Engineer: The target is a putative PTS system IIABC component from Corynebacterium: MTIPLSVRSPLSGTVVNLTQVPDPIFAMGTVGAGVAVIPDPGVEVVHITSPVDGLITRIMPHLFVVQPRSDVSLLVHLGVDTARLRGQGFDAKLSENSAVKQGQVVCSYAPKEIGRMGFDPIVMVVAMQHPQQLLEDVMIAGEPCEQGDRLYSL

The starting design is a 64-residue minibinder: MKKKEPTPEMILYAIDLAYEVSDKLGRPGDFAAKILADILEFLEGGHKEEDALEHVEKNYIPKK

Modelled complex:
Amino acid sequence: MTIPLSVRSPLSGTVVNLTQVPDPIFAMGTVGAGVAVIPDPGVEVVHITSPVDGLITRIMPHLFVVQPRSDVSLLVHLGVDTARLRGQGFDAKLSENSAVKQGQVVCSYAPKEIGRMGFDPIVMVVAMQHPQQLLEDVMIAGEPCEQGDRLYSL
Amino acid sequence: MKKKEPTPEMILYAIDLAYEVSDKLGRPGDFAAKILADILEFLEGGHKEEDALEHVEKNYIPKK
């Protein structure tokens, strides 16, 4: 019997359906299934936490991938098209192959600074290669969440 | 011919490539999503990442 994996929010904010994110790469479900979180307003620096226990298999200033199980990779992508910022507004705190616990800070970013540069600071939390219908306990869009709240289960 | 599920690393590469090509062509983000789907289908056919660049250049980038 496989124990369900709870995917916890990397930040406090407002939950949005992934299909409504202003990035078609994610909104069309091609990368995978999940939700997005609009960061709370007025916060200068957001400390992004790992949604699960696992291994950091990829990390860049604006994204990381954590692998809790051999068949699951979770992508946390900070902002829309923010690779173009080349790290400006972001600070990665860990490196690839770091073991992490759920709730451990992985990186930080400055959503207001990112917004001033013309980019949407929304955070996408995607179970890569999973179809949306396989997610369970998905948080209802429009609801506020606190960092660490369950967004969905696998 | 057996389909191969792309690895997360291959998917991340495909995302970067799709945006790069879409930017080069001056096209909007939904075009990048179409390119991404093409790249992933190509990789699912058992092709390698290094061949995906050539595939996209051949099919989407006009020659001079």

How does it sit?

Analyst: All structures here, and the binding outcomes drawn from them, are computed rather than measured. The binder's opening loop hydrogen-bonds to target Gln129. Along helix 1, Pro8, Ile11 and Leu12 rest around target Met128, Ile15 meets target Val31, and Tyr19 hydrogen-bonds to target Asp23. The binder's own Asp23 pairs with target Arg84, while helix 2 covers target Pro24, Ile25 and Thr30.

Engineer: The first round is P6L/D16I. Pro6 has a backbone hydrogen bond to target Gln129; Asp16 has no lasting contact. Is predicted binding more or less avid afterward?

Analyst: More avid, it seems, so this becomes the working design. Leu6 keeps the backbone bond and Ile16 settles against target Met60. That hydrophobic pairing plausibly helps, though neither edit is tested alone.

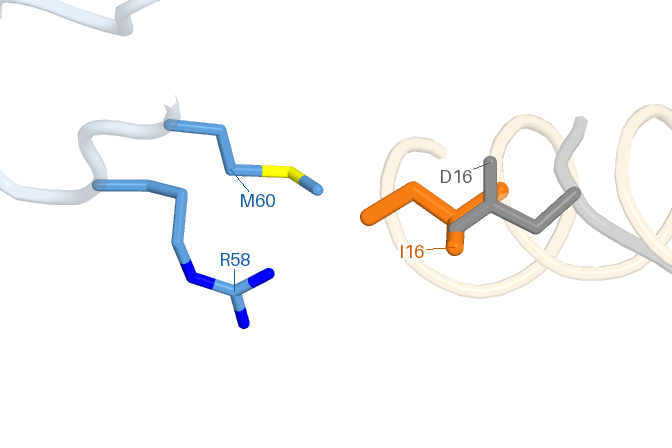
D16I, with the old side chain gray, the new one orange, and target Arg58 and Met60 blue. Dashes in these pictures mark polar contacts in a single prediction; the text follows the consensus of the predictions, so the two can differ.

Engineer: In I15Y/D30N, the old Ile15 touches target Val31 and Asp30 grazes target Pro24. Claim: this variant is a better predicted binder. Agree or disagree?

Analyst: Disagree; it is predicted to bind worse, and is dropped. No reliable pose emerges. Tyrosine may be too large for position 15, but there are no contacts to confirm that.

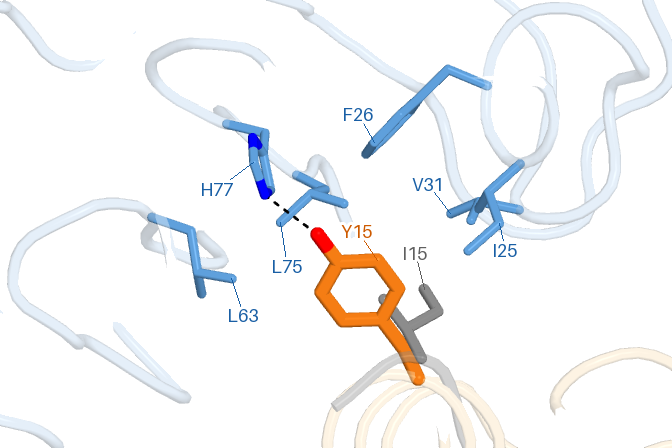
I15Y among target Ile25, Phe26, Val31 and Leu75.

Engineer: G29D/A32L changes residues that only brush target Pro24 and Ile25, respectively. Is it correct to say it outperforms the working design in modelled binding?

Analyst: Incorrect; it underperforms in the predictions. Leu32 lies against target Pro24 and Ile25, so the added contacts don't explain the decline. Losing a flexible loop glycine could contribute.

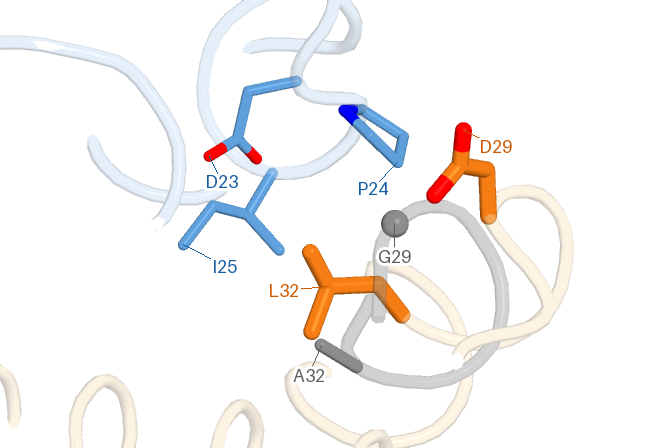
G29D/A32L near target Asp23, Pro24 and Ile25.

Engineer: Next is I15V/Y19E. Ile15 meets target Val31; Tyr19 bonds to target Asp23 and leans on Ile25. Is this variant expected to bind worse?

Analyst: No, better, and both edits carry forward. Val15 touches target Ile25, as does Glu19, which also hydrogen-bonds to target His77. That bond may outweigh the like charge of nearby target Asp23, although the smaller valine could contribute too.

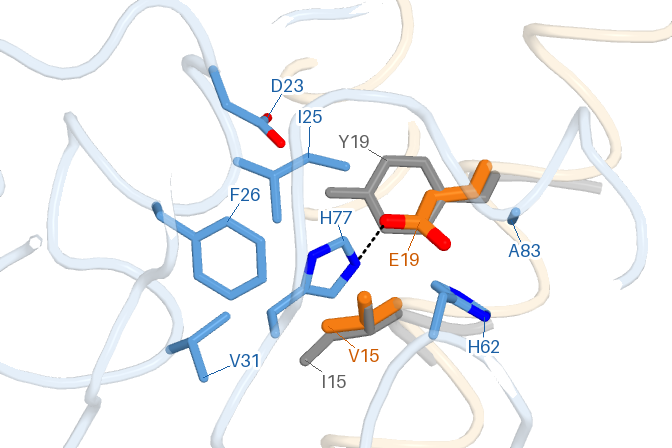
I15V/Y19E with target Asp23, Ile25, Val31 and His77.

Engineer: A33I replaces an alanine resting on target Pro24. Does it improve predicted binding, or is it a liability?

Analyst: It's a predicted liability, so alanine stays. Ile33 reaches target Pro24, Ile25, Met28 and Thr30. Perhaps a branched, nonpolar side chain fits poorly beside the threonine's hydroxyl.

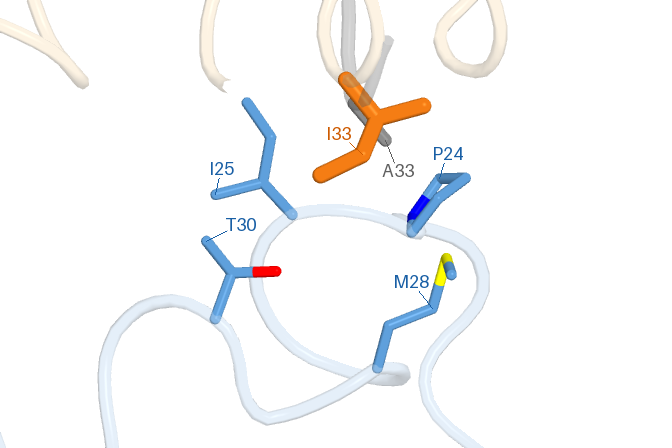
A33I beside target Pro24, Ile25, Met28 and Thr30.

Engineer: Take E19D/L40Y. Glu19 bonds to target His77 and touches Ile25; Leu40 skims target Thr30. Is modelled binding more or less avid?

Analyst: Far less avid, it seems. Tyr40 hydrogen-bonds to the backbone of target Thr30, but binder Leu36 loses that threonine. Asp19 hardly reaches target Ile25 and lacks the histidine bond. Aspartate is probably too short, though either edit could be costly.

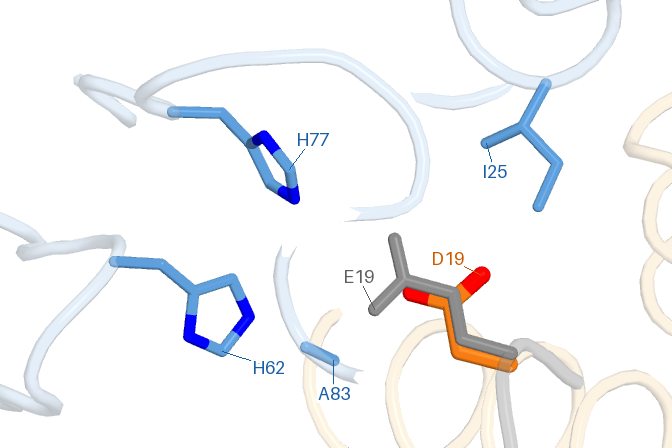
E19D with target Ile25, His62, His77 and Ala83.

Engineer: E19L/D23Y replaces the glutamate bonded to target His77 and the aspartate salt-bridged to target Arg84 and Arg86. Suppose I claim it binds better. Do the predictions agree?

Analyst: They disagree; it is expected to bind far worse, and has no dependable pose. Removing both carboxylates probably costs polar anchors, but this round cannot divide the blame.

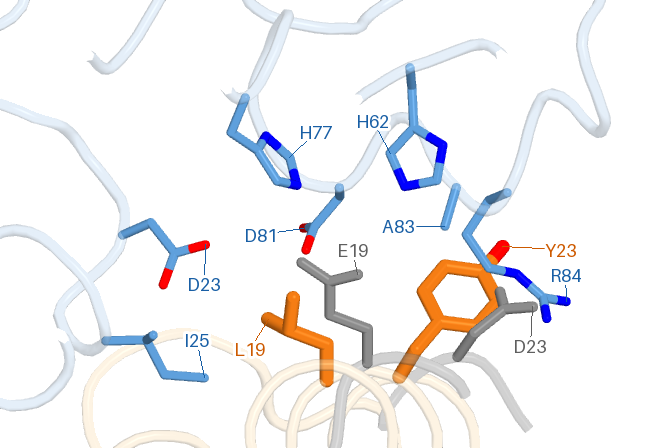
E19L/D23Y near target His62, His77, Asp81 and Arg84.

Engineer: With L6K/I16F, the old Leu6 bonds through its backbone to target Gln129, and Ile16 meets target Met60. Is it correct to expect this to outperform the working design?

Analyst: Incorrect; it is predicted to underperform. Lys6 retains the backbone bond, and Phe16 spreads over target Arg58, Met60 and Leu63. The contacts offer no clear reason for the decline.

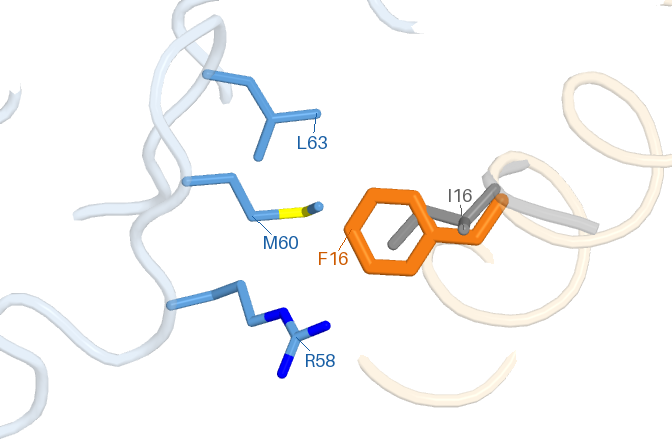
I16F beside target Arg58, Met60 and Leu63.

Engineer: Now P8M/L12I. Pro8 sits on target Ser73 and Met128, Leu12 on target Arg58 and Leu63. Is predicted binding going to be worse?

Analyst: No, about equal, and the working design stands. Met8 adds target Gln129, while Ile12 keeps target Arg58 and trades Leu63 for Val65 and Leu75. One set of largely nonpolar contacts apparently substitutes for another.

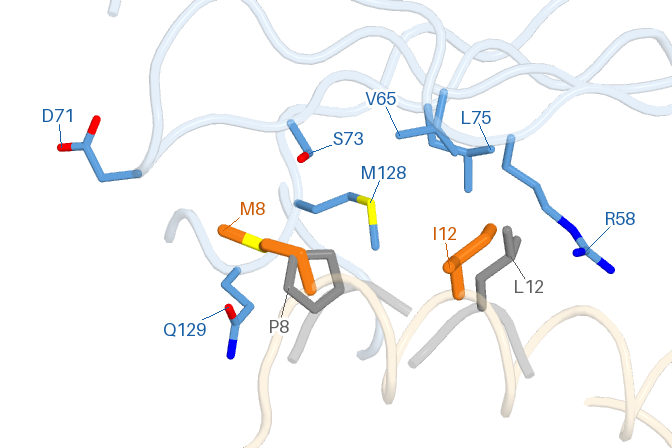
P8M/L12I with target Arg58, Val65, Ser73, Leu75 and Met128.

Engineer: L6Y/D23W changes the leucine bonded to target Gln129 and the aspartate paired with target Arg84 and Arg86. Is that a modelled improvement or a liability?

Analyst: A liability, as modelled. Tyr6 keeps the backbone bond. Trp23 lies against both arginines but cannot pair with their charges. That likely matters, even though binder Glu20 picks up a salt bridge to target Arg86.

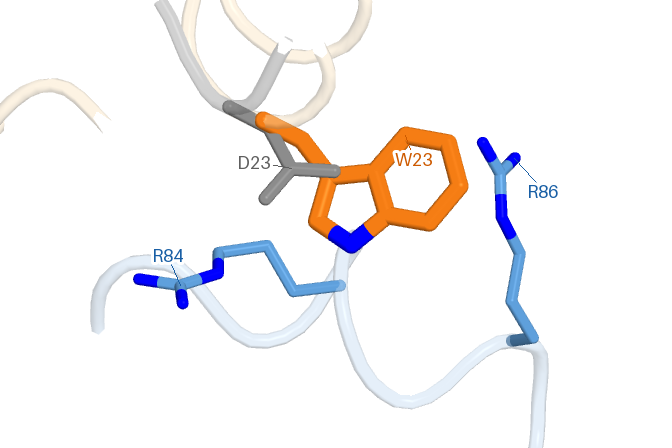
D23W beside target Arg84 and Arg86.

Engineer: E19L alone replaces the glutamate that bonds to target His77, near target Ile25 and Asp23. More or less avid in the predictions?

Analyst: Far less avid, it seems, with no trustworthy pose. This isolates position 19. Leucine removes any repulsion from target Asp23, yet cannot hydrogen-bond, suggesting that the polar link matters much more.

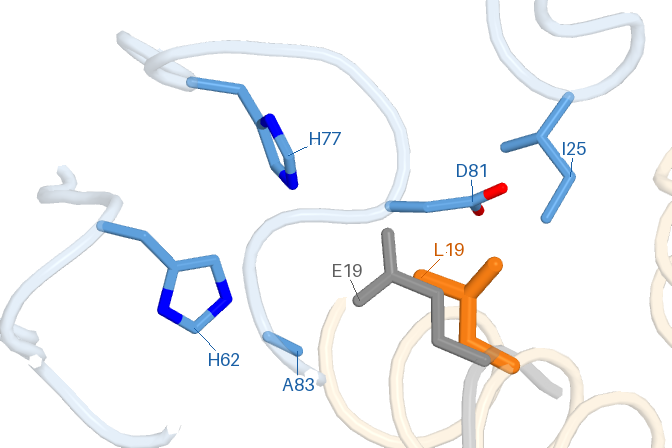
E19L among target Ile25, His62, His77 and Ala83.

Engineer: In I11D/P28F, Ile11 starts against target Met128 and Gln129, while Pro28 has no regular partner. Claim: this is a better predicted binder. Agree or disagree?

Analyst: Agree; it is predicted to bind better, and both edits are kept. Asp11 hydrogen-bonds to target Gln129, as does the backbone of binder Thr7. Phe28 rests on target Asp81 and Arg84. The new bonds, the aromatic packing or both could account for the gain.

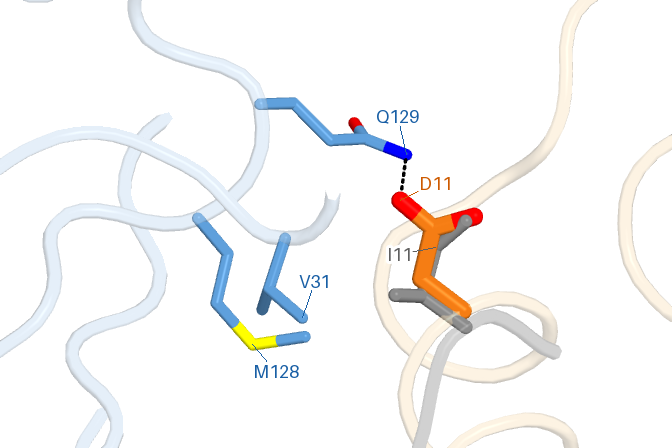
I11D near target Val31, Met128 and Gln129.

Engineer: Consider P8Y/G29L. Pro8 contacts target Ser73, Met128 and Gln129; Gly29 just reaches target Pro24. Would it be correct to say this outperforms the working design?

Analyst: Incorrect; predicted binding is far worse. Tyr8 adds target Val72 and a hydrogen bond to the backbone of target Asp71. Leu29 meets target Pro24, Val80 and Asp81. These gains don't explain the drop, but both variants lacking Gly29 fare poorly, so the loop may need glycine.

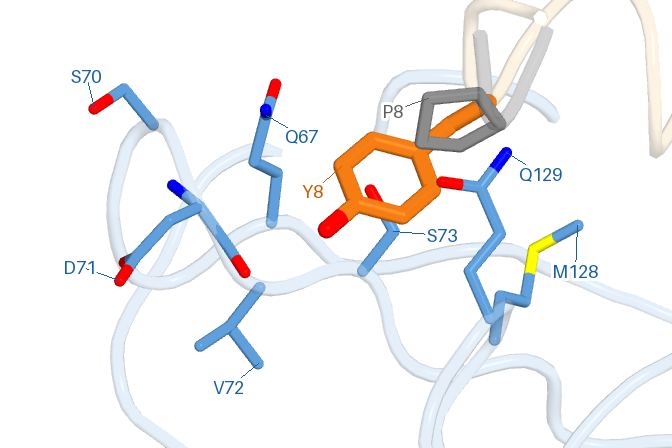
P8Y with target Asp71, Val72, Ser73, Met128 and Gln129.

Engineer: D30E lengthens a side chain that scarcely meets target Pro24. Is it expected to bind worse?

Analyst: No, about equally, so Asp30 stays. Glu30 makes the same glancing contact, and keeping the charge at the interface's edge presumably changes little.

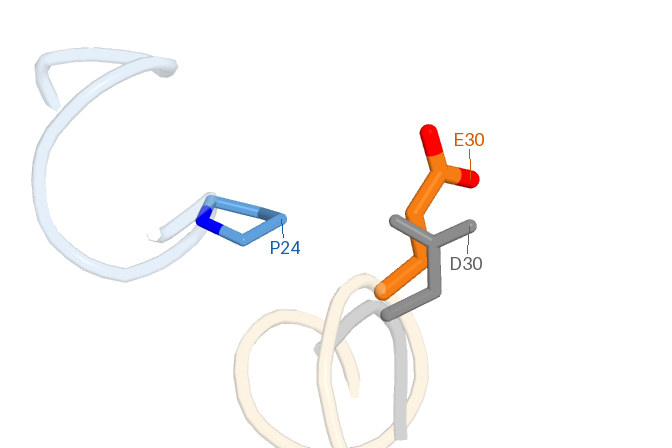
D30E beside target Pro24.

Engineer: For L12F/L40E, Leu12 lies on target Arg58, Leu63 and Val65, and Leu40 grazes target Thr30. Does the pair improve predicted binding, or is it a liability?

Analyst: It's a predicted liability. Phe12 adds target Met60 and Leu75, and Glu40 hydrogen-bonds to target Thr30. However, binder Pro8 and Asp11 lose their packing against target Gln129, and binder Leu36 loses target Thr30. The new side chains may displace useful neighbors.

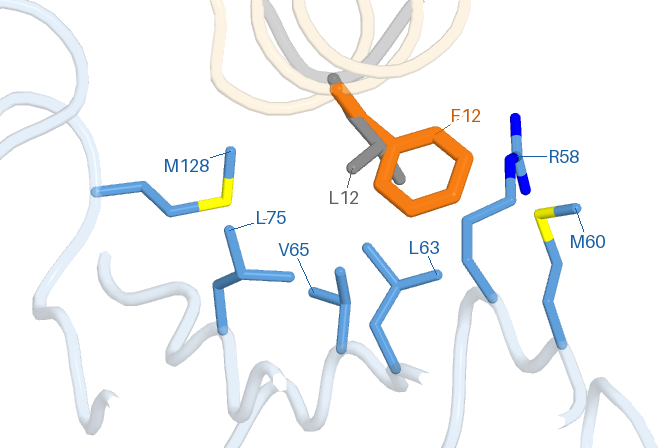
L12F among target Arg58, Met60, Leu63, Val65 and Leu75.

Engineer: A33H replaces the alanine on target Pro24. Is computed binding more or less avid afterward?

Analyst: More avid, it seems, and the edit joins the working design. His33 touches target Pro24 and Met28 and hydrogen-bonds to target Thr30. Isoleucine reaches these residues too but fares worse, so the benefit probably comes from the polar bond or the flat ring rather than size.

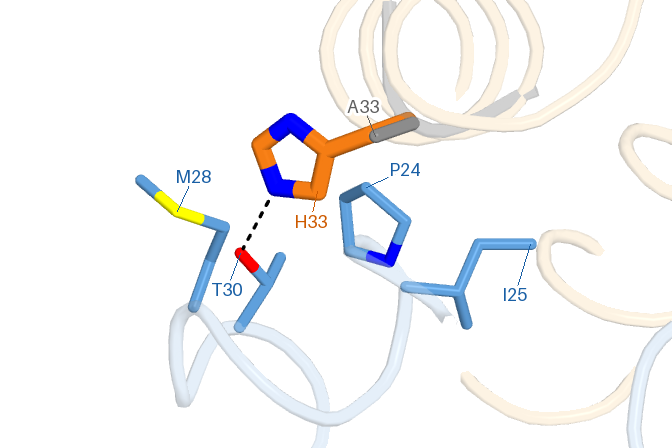
A33H beside target Pro24, Ile25, Met28 and Thr30.

Engineer: P8V/G45N changes the proline on target Ser73, Met128 and Gln129, plus a glycine without a stable contact. I claim it binds better. Agree or disagree?

Analyst: Disagree; predicted binding is about equal, and neither edit is kept. Val8 has the same partners, though binder Leu12 loses target Leu63. A modest nonpolar side chain seems sufficient at position 8.

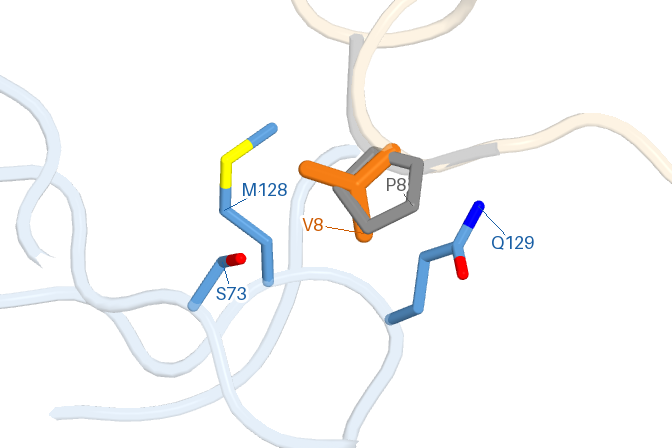
P8V with target Ser73, Met128 and Gln129.

Engineer: T7A changes a threonine whose backbone bonds to target Gln129. Is it correct to expect it to outperform the working design?

Analyst: Incorrect; it underperforms in the predictions. Ala7 only brushes target Gln129, and binder Pro8 loses target Met128. Threonine may cap the start of helix 1, holding the backbone in position for that bond.

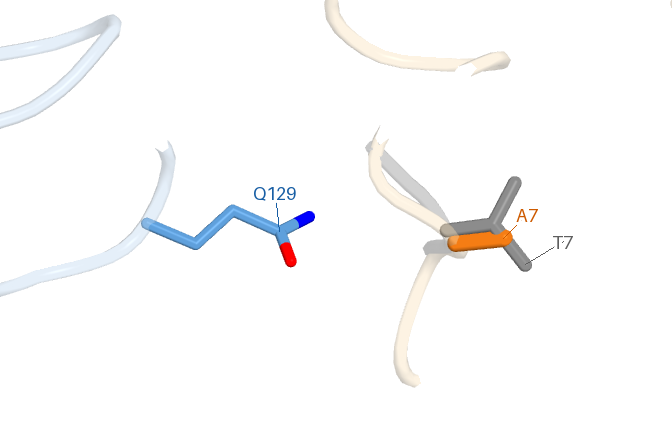
T7A beside target Gln129.

Engineer: Which design comes out best overall?

Analyst: The one carrying P6L/I11D/I15V/D16I/Y19E/P28F/A33H. It has a confidently modelled interface and is predicted to bind far better than the start: MKKKELTPEMDLYAVILAEEVSDKLGRFGDFAHKILADILEFLEGGHKEEDALEHVEKNYIPKK

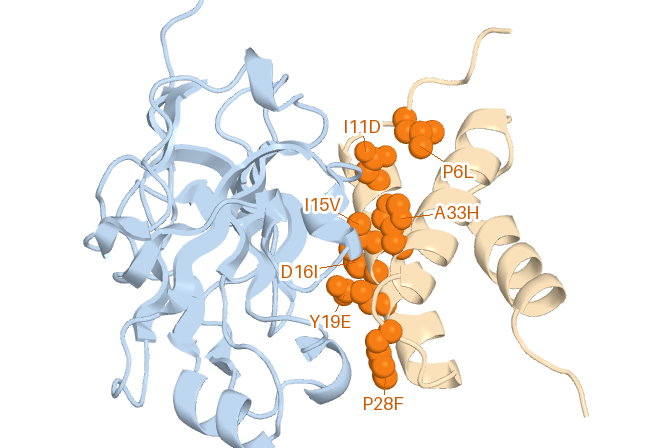
The final complex, with the target pale blue, the binder pale orange and side chains that differ from the start as orange spheres.

Engineer: What does this target want from a binder?

Analyst: The predictions favor well-placed polar anchors around moderately sized hydrophobic residues. The clearest is binder Glu19, which ends up hydrogen-bonded to target His62 and His77. Binder Asp23 supplies negative charge for target Arg84 and Arg86, His33 bonds to target Thr30, and Asp11 and the backbone at positions 6 and 7 hold target Gln129.

For packing, they favor binder Pro8 or a moderate nonpolar substitute on target Met128, Leu12 on target Leu63 and Val65, Ile16 on target Met60, Phe28 on target Asp81 and Arg84, and Ala32 and Leu36 on target Ile25.

They disfavor leucine at binder position 19, isoleucine at 33 and alanine at 7. Paired edits also caution, less conclusively, against shortening Glu19, replacing Asp23, Gly29 or Leu40, and putting aromatics at 8, 12, 15 or 16. Extra contact alone often fails to improve predicted binding.